# Nanobody variants against a UPF0250 protein

The target was UPF0250 protein HMPREF0476_0986, from Neisseriaceae.

Target sequence: MNPEEKQSLIEFPTNFKLKIMGAQHPDFVAEILKAIQRHAPNTTEEHVVLRPSSGGNFVGATVTVYAENQEHLDNIYRAVTSHHMVKVVF

Starting nanobody, numbered sequentially along the chain: EVQLVESGGGLVQPGRSLTLSCAASGFTILLYIMGWYRQAPGKQRELVAAIGYDGTFYADSVKGRFTISRDNAKNSIYLQMNSLRPEDTALYYCAAQSLFADSDEEYWGQGTQVTVSS

Computed backbone of the complex, before any changes:
């Protein structure tokens, strides 16, 4: 989705769900929160819902973030997608 | 009035290709995670491929053979299935899940059958 389409459809500020699939690792949540907190520091474990994958090879995490504007949301996405434990962010 | 309508399923020989389509109405797919799921008889439904705000996902069993795509102008997603195998035989469902925290909207189609057999 290009930035102009995203801006025309999203009204900011908003609470947005990041759907993350990543490593089956005990530090996964802490690492993802650390990455998110660089841009959204009020995000805590309270905002995280975990779902194991059916095959056990990945963990799914839904993290609700408060996004103030498009640039803010895009920065959060980039921080998470660049993390070595992250397979994909939807 | 919300609908997801799958099409493109059928009977094909191993090694051949099919393209599945899912047309959405009553909502715009841009702000949803759109996905293809499949369920074979006696097995659990599994996520095959998904496309969201910024990323795509493929199950390991289909990686390199299947491609999900989105056409926002047609409000549709597609699954290009190449090099089909008997193990790909399943009922394929289109699904949508909202990206907004204040919505638990989840929509499913009725499915399209794919059968890969000699």
């Amino acid at each position: 989705m290009n930035p102009e389409e995203k801006q025309s459809l999203i009204e900011f500020p908003t609470n947005f769900k990041l759907k993350i699939m990543g490593a089956q690792h005990p530090d996964f949540v802490a690492e993802i929160l650390k990455a998110i907190q660089r841009h959204a520091p009020n995000t805590t474990e309270e905002h995280v819902v975990l779902r194991p994958s059916s095959g056990g090879n990945f963990v799914g995490a839904t993290v609700t973030v408060y996004a103030e504007n498009q640039e803010h949301l895009d920065n959060i996405y980039r921080a998470v997608t660049s993390h070595h434990m992250v397979k994909v962010v939807f | 009035e919300v609908q997801l309508v799958e099409s493109g399923g059928g009977l094909v020989q191993p090694g051949r290709s099919l393209t599945l389509s899912c047309a959405a109405s009553g909502f715009t797919i841009l702000l949803y995670i759109m996905g293809w799921y499949r369920q074979a008889p006696g097995k659990q439904r599994e996520l095959v491929a998904a496309i969201g705000y910024d990323g795509t996902f493929y199950a390991d069993s289909v990686k390199g053979r299947f491609t999900i795509s989105r056409d926002n102008a047609k409000n549709s997603i597609y699954l290009q299935m190449n090099s089909l195998r008997p193990e790909d035989t399943a009922l394929y469902y289109c699904a949508a899940q909202s990206l907004f925290a204040d919505s638990d909207e989840e929509y499913w189609g009725q499915g399209t059958q794919v059968t890969v057999s000699s």

All structures were modeled, so every effect on binding is a prediction, not a measurement.

1. The nanobody's CDR2 received two mutations, Ile51 to Val and Gly52 to Asp, where both residues had only grazed target Phe90. The design ranked far worse than the starting sequence, which remained the reference, the best design so far. No binding arrangement could be modeled with confidence. Aspartate may have lacked room where glycine fitted, but the mutations were not tested separately.

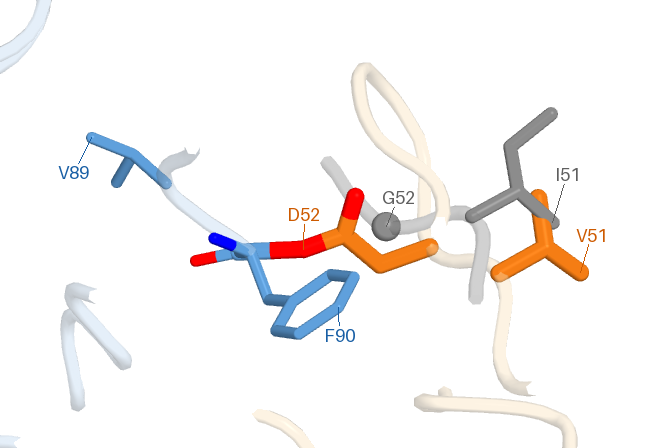
Ile51 to Val and Gly52 to Asp near target Val89 and Phe90, with old side chains gray, new ones orange and target residues blue. Throughout, dashed lines are the polar contacts of just the one model drawn; a bond that most other predictions lack is treated as absent in the text.

2. Leu30 to Thr altered a CDR1 residue that lay against target Met1 and Leu9. The design scored about level with the reference and was not kept. Threonine reached the same two residues, suggesting that this contact did not require leucine.

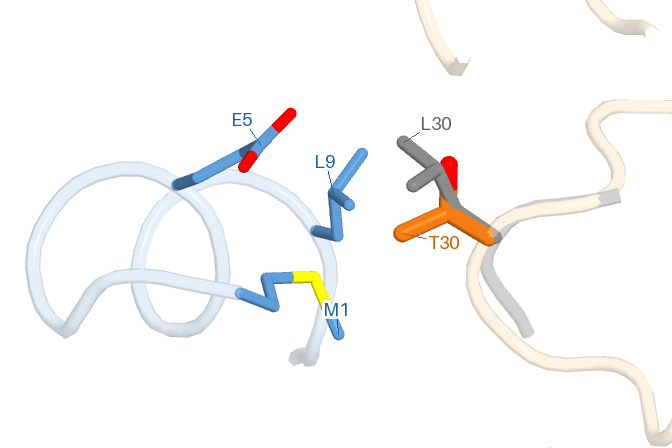
Leu30 to Thr beside target Met1, Glu5 and Leu9.

3. Asp54 to Gly removed a CDR2 side chain that rested on target Tyr77. The ranking hardly moved, and the reference stood. Glycine only brushed target Tyr77, Val89 and Phe90, so the aspartate had probably contributed little.

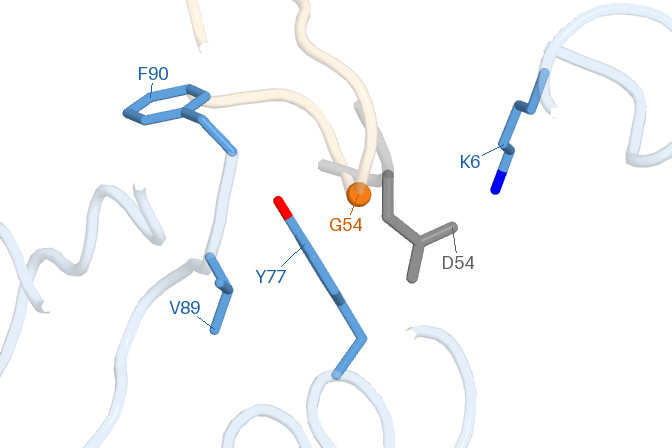
Asp54 to Gly near target Tyr77, Val89 and Phe90.

4. Asp54 to Trp, beside target Tyr77, was paired with Gln97 to Glu in CDR3, where glutamine had hydrogen-bonded to target Lys19. Together they were predicted to stabilize the complex, and both entered the reference. Trp54 lay against target Phe16, Leu18, Leu73, Tyr77, Val89 and Phe90, a hydrophobic patch formed by helix and strands, while binder Tyr53 gave up target Leu73, Asp74 and Tyr77. Glu97 formed salt bridges with target Lys17 and Lys19. Nonpolar burial, charge pairing or both could explain the gain.

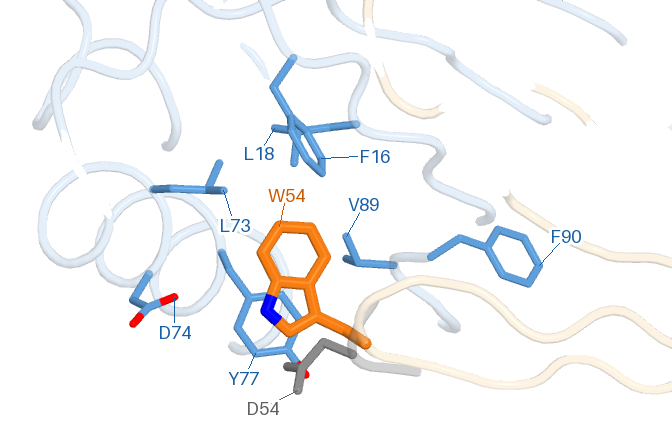
Asp54 to Trp among target Phe16, Leu18, Leu73, Tyr77, Val89 and Phe90.

5. Trp54 to Pro replaced the indole covering that patch. By the model, this design was far less likely to bind, and no reliable complex emerged. Proline offered much less surface and may also have distorted CDR2.

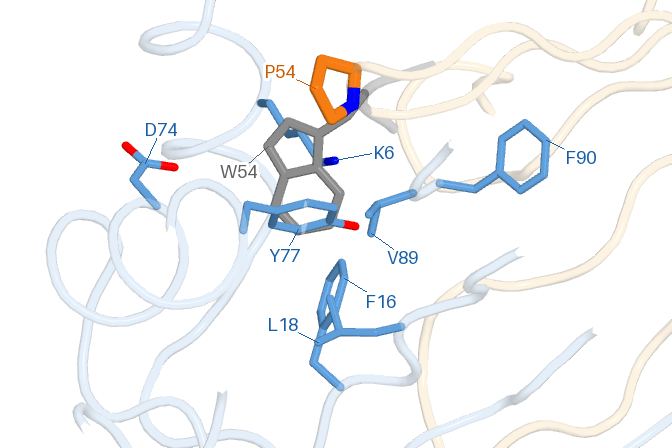
Trp54 to Pro near target Phe16, Leu18, Tyr77 and Phe90.

6. Tyr53 to Gly removed a ring that contacted target Lys6, Ile10 and Phe16 and hydrogen-bonded to target Gln70. The design scored far below the reference. Glycine made only faint contacts, and neighboring binder Trp54 lost target Leu18 and Val89. The ring probably both covered the target and helped seat its neighbor.

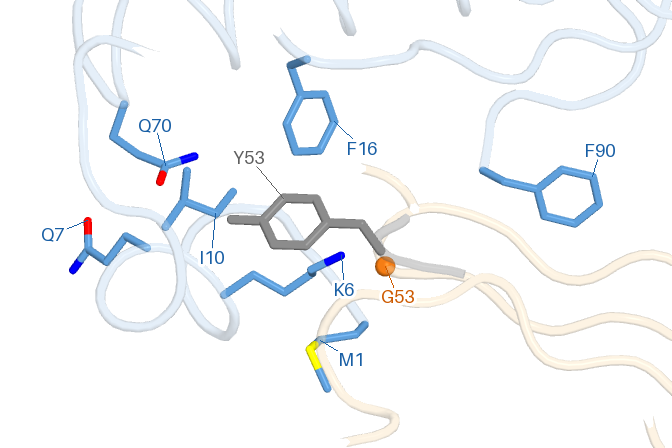
Tyr53 to Gly near target Lys6, Ile10, Phe16 and Gln70.

7. Ser103 to Asn changed a CDR3 residue that, in the reference, scarcely reached target Lys17. The design ranked better and became the reference. Asn103 made a backbone hydrogen bond with that lysine, and binder Asp104 gained a salt bridge to it. The benefit may therefore have come from loop positioning more than from the new amide.

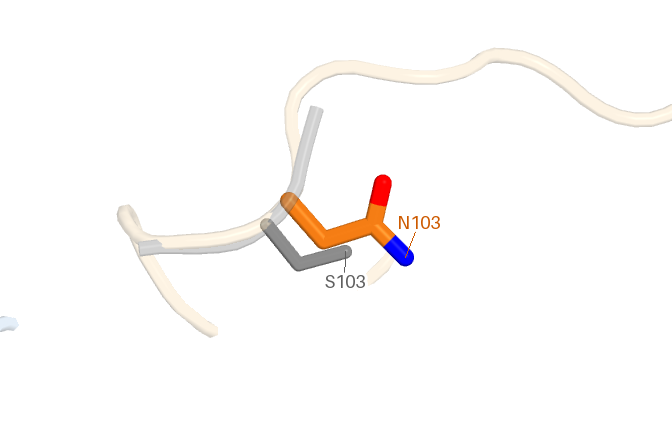
Ser103 to Asn, with no target residue near enough to be drawn.

8. Trp54 to Ile put a branched aliphatic side chain where the indole had spanned the target's hydrophobic patch. The mutation was predicted to destabilize the complex greatly. Ile54 retained only target Tyr77, while binder Tyr53 traded target Phe16 for Leu73 and Tyr77. Isoleucine was apparently too short to reach from helix to strands.

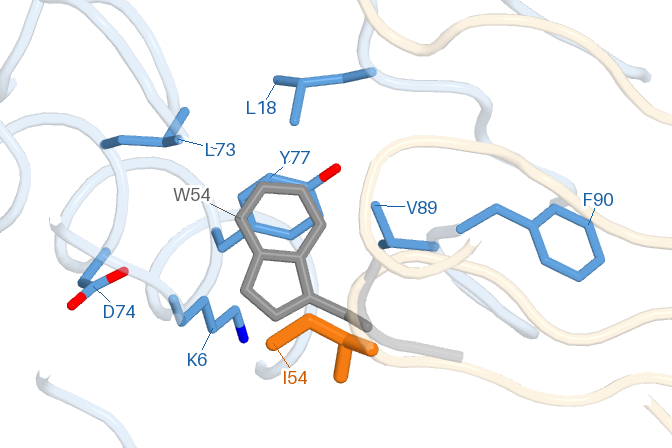
Trp54 to Ile near target Leu18, Leu73, Tyr77 and Val89.

9. Trp54 to Gly took the side chain off the same patch altogether. This design ranked worse than the reference. Glycine skimmed target Tyr77, Val89 and Phe90, and binder Tyr53 again left target Phe16 for Leu73 and Tyr77. That rearrangement seemingly could not replace the buried indole.

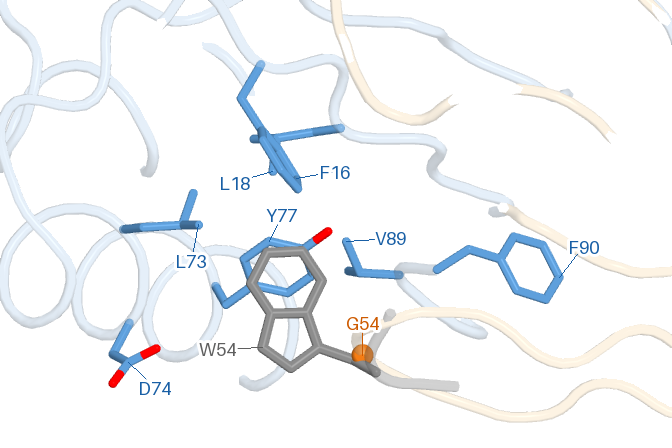
Trp54 to Gly near target Phe16, Leu73, Tyr77 and Phe90.

10. Tyr53 to Trp enlarged the ring that met target Lys6, Ile10 and Phe16 and removed the hydroxyl available to target Gln70. The design scored above the reference and replaced it. Trp53 kept those three contacts and a backbone hydrogen bond with Lys6, but lost the bond to Gln70. Elsewhere, binder framework residue Glu46 gained a hydrogen bond to target Ser54, and binder Glu97 replaced Asp104 in pairing with target Lys17. The broader ring may have covered the same residues more fully, though the contacts alone did not establish why it helped.

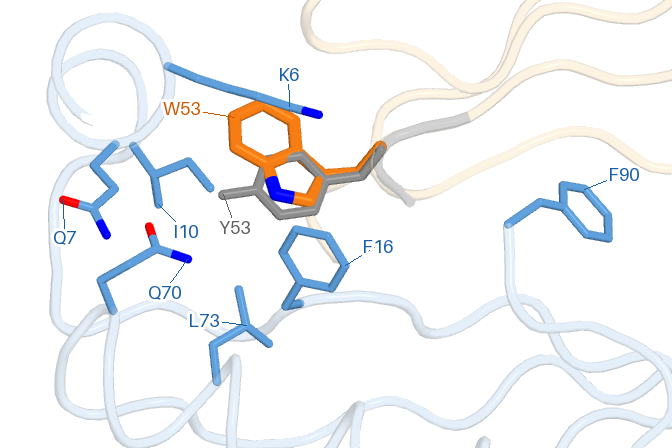
Tyr53 to Trp beside target Lys6, Ile10, Phe16 and Gln70.

11. Trp54 to Ile, at the hydrophobic patch, was combined with Leu99 to Asp in CDR3. The leucine had rested on target Phe16 and bonded backbone to backbone with target Lys17. The model rated this design far less likely to bind. The nanobody shifted on the target, and Ile54 held only target Tyr77. Asp99 formed a salt bridge with Lys17, but Glu97 lost its own. Lost nonpolar contact was a plausible cause, although the aspartate's share could not be isolated.

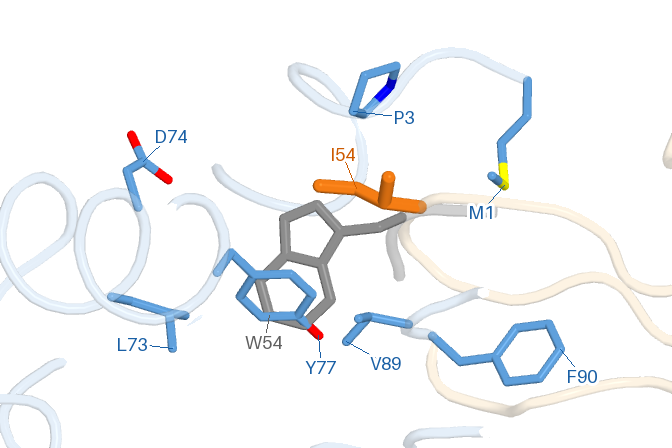
Trp54 to Ile near target Leu73, Tyr77, Val89 and Phe90.

12. Phe100 to His altered a CDR3 ring nestled against target Ile10, Thr14 and Phe16. The result ranked far worse. Histidine hydrogen-bonded to Thr14 but lost the close packing, and new contacts elsewhere did not compensate. Its smaller, more polar ring probably suited this largely nonpolar site poorly.

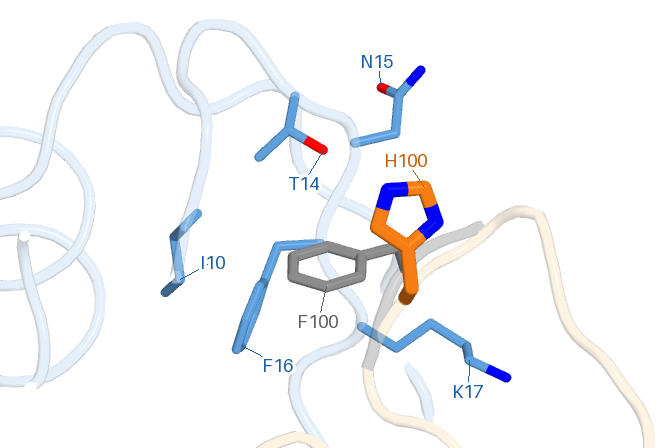
Phe100 to His beside target Ile10, Thr14 and Phe16.

13. Trp54 to Gly, now alongside binder Trp53, removed the indole from target Phe16, Leu18, Leu73, Tyr77 and Val89. A large destabilization was predicted. Glycine made only glancing contacts, and Trp53 lost its backbone hydrogen bond with target Lys6. One tryptophan apparently could not stand in for the other.

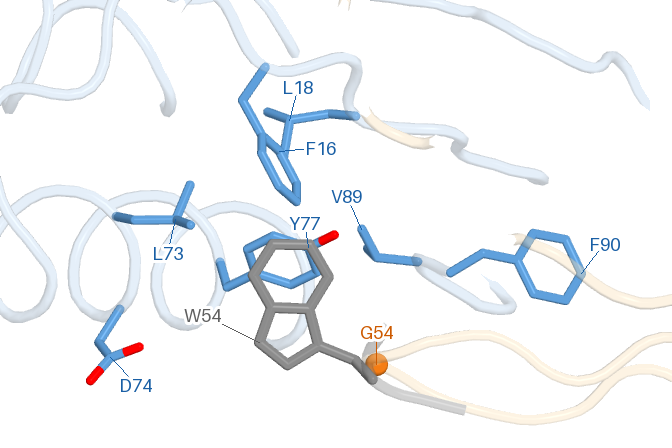
Trp54 to Gly near target Phe16, Leu18, Leu73, Tyr77 and Val89.

14. Phe100 to Trp enlarged the ring that contacted target Ile10, Thr14 and Phe16. The design fell far below the reference. Tryptophan merely grazed target Thr14, Asn15 and Lys17, and binder Glu97 and Ser98 lost their bonds to that lysine. The indole was probably too bulky for the site and disturbed the loop.

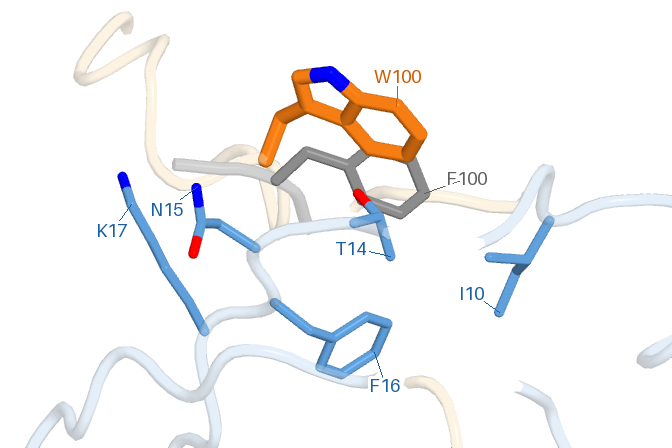
Phe100 to Trp near target Ile10, Thr14, Phe16 and Lys17.

15. Trp54 to Val shortened the side chain that bridged the target's helix and strands. Binding became far less likely, by the model. Like isoleucine, valine contacted only target Tyr77. Binder Trp53 picked up target Met1 and Tyr77, while binder Phe100 lost target Thr14. Hydrophobic character without reach again seemed insufficient.

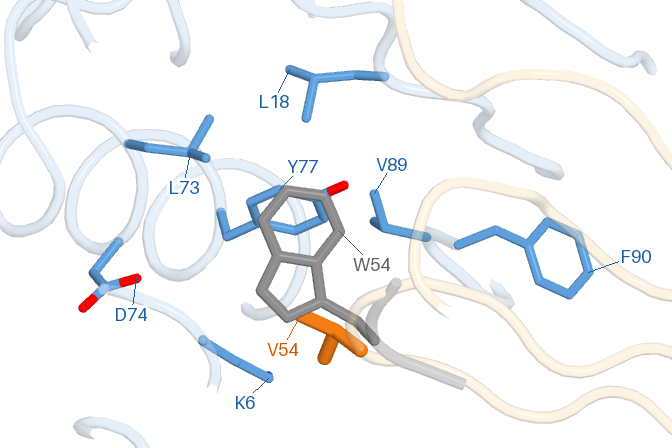
Trp54 to Val near target Leu18, Leu73, Tyr77 and Val89.

16. Trp54 to Tyr and Phe100 to Thr changed two rings that shared target Phe16, the first covering the hydrophobic patch and the second also meeting target Ile10 and Thr14. The pair ranked worse than the reference. Tyr54 contacted target Leu73, Asp74, Tyr77 and Phe90, hydrogen-bonding to the first two, while Thr100 made a backbone hydrogen bond with target Lys17. The new polar bonds may have partly offset the lost packing, but neither mutation was assessed alone.

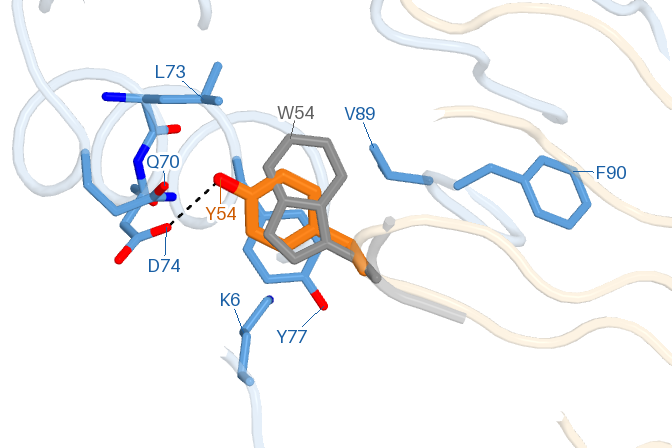
Trp54 to Tyr beside target Leu73, Asp74, Tyr77 and Phe90.

17. Leu31 to Ile changed a CDR1 residue in faint contact with target Leu9, and Phe57 to Leu replaced a CDR2 ring lying on target Met21, Val88 and Phe90. The combination was predicted to destabilize the complex. Ile31 settled against Leu9, whereas Leu57 kept Met21 and Phe90 but lost Val88. That loss may have outweighed the gain, though the two effects were not separated.

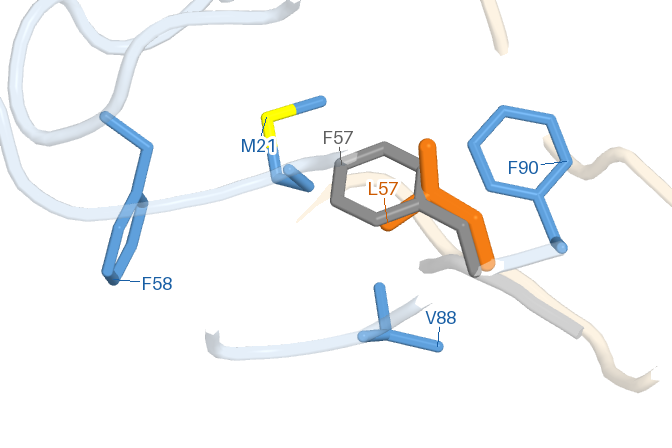
Phe57 to Leu beside target Met21, Val88 and Phe90.

Design 10 was the best overall. It carried Tyr53 to Trp, Asp54 to Trp, Gln97 to Glu and Ser103 to Asn, ranked far better than the start, and had a confidently predicted interface.

Final sequence: EVQLVESGGGLVQPGRSLTLSCAASGFTILLYIMGWYRQAPGKQRELVAAIGWWGTFYADSVKGRFTISRDNAKNSIYLQMNSLRPEDTALYYCAAESLFADNDEEYWGQGTQVTVSS

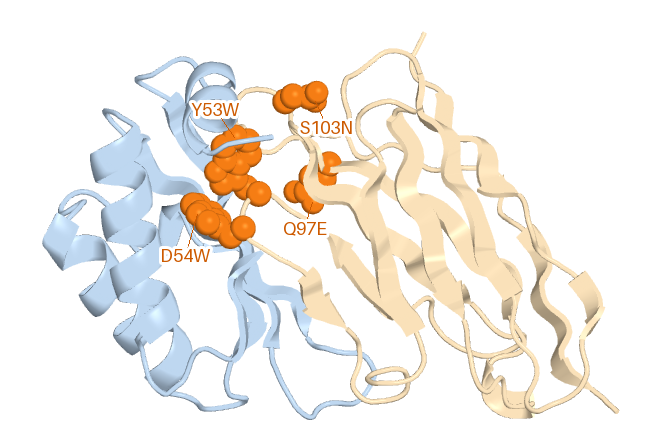
The final complex, with the target pale blue, the nanobody pale orange and side chains that differ from the start as orange spheres.

The predictions favored three binder aromatics around target Phe16: Trp54 spanning the patch between helix and strands, Trp53 beside target Lys6 and Ile10, and Phe100 against target Ile10 and Thr14. Binder Phe57 added cover over target Met21, Val88 and Phe90. In CDR3, the favored arrangement had the backbones of Leu99 and Ala101 bonded to the target strand at Lys17 and Asn15, with Asn103 nearby and an acidic Glu97 facing target Lys17 and Lys19. Binder position 30 tolerated threonine. The predictions disfavored glycine at 53, glycine, proline or branched aliphatic residues at 54, and a larger or more polar ring at 100, as well as the paired mutations at 51 and 52.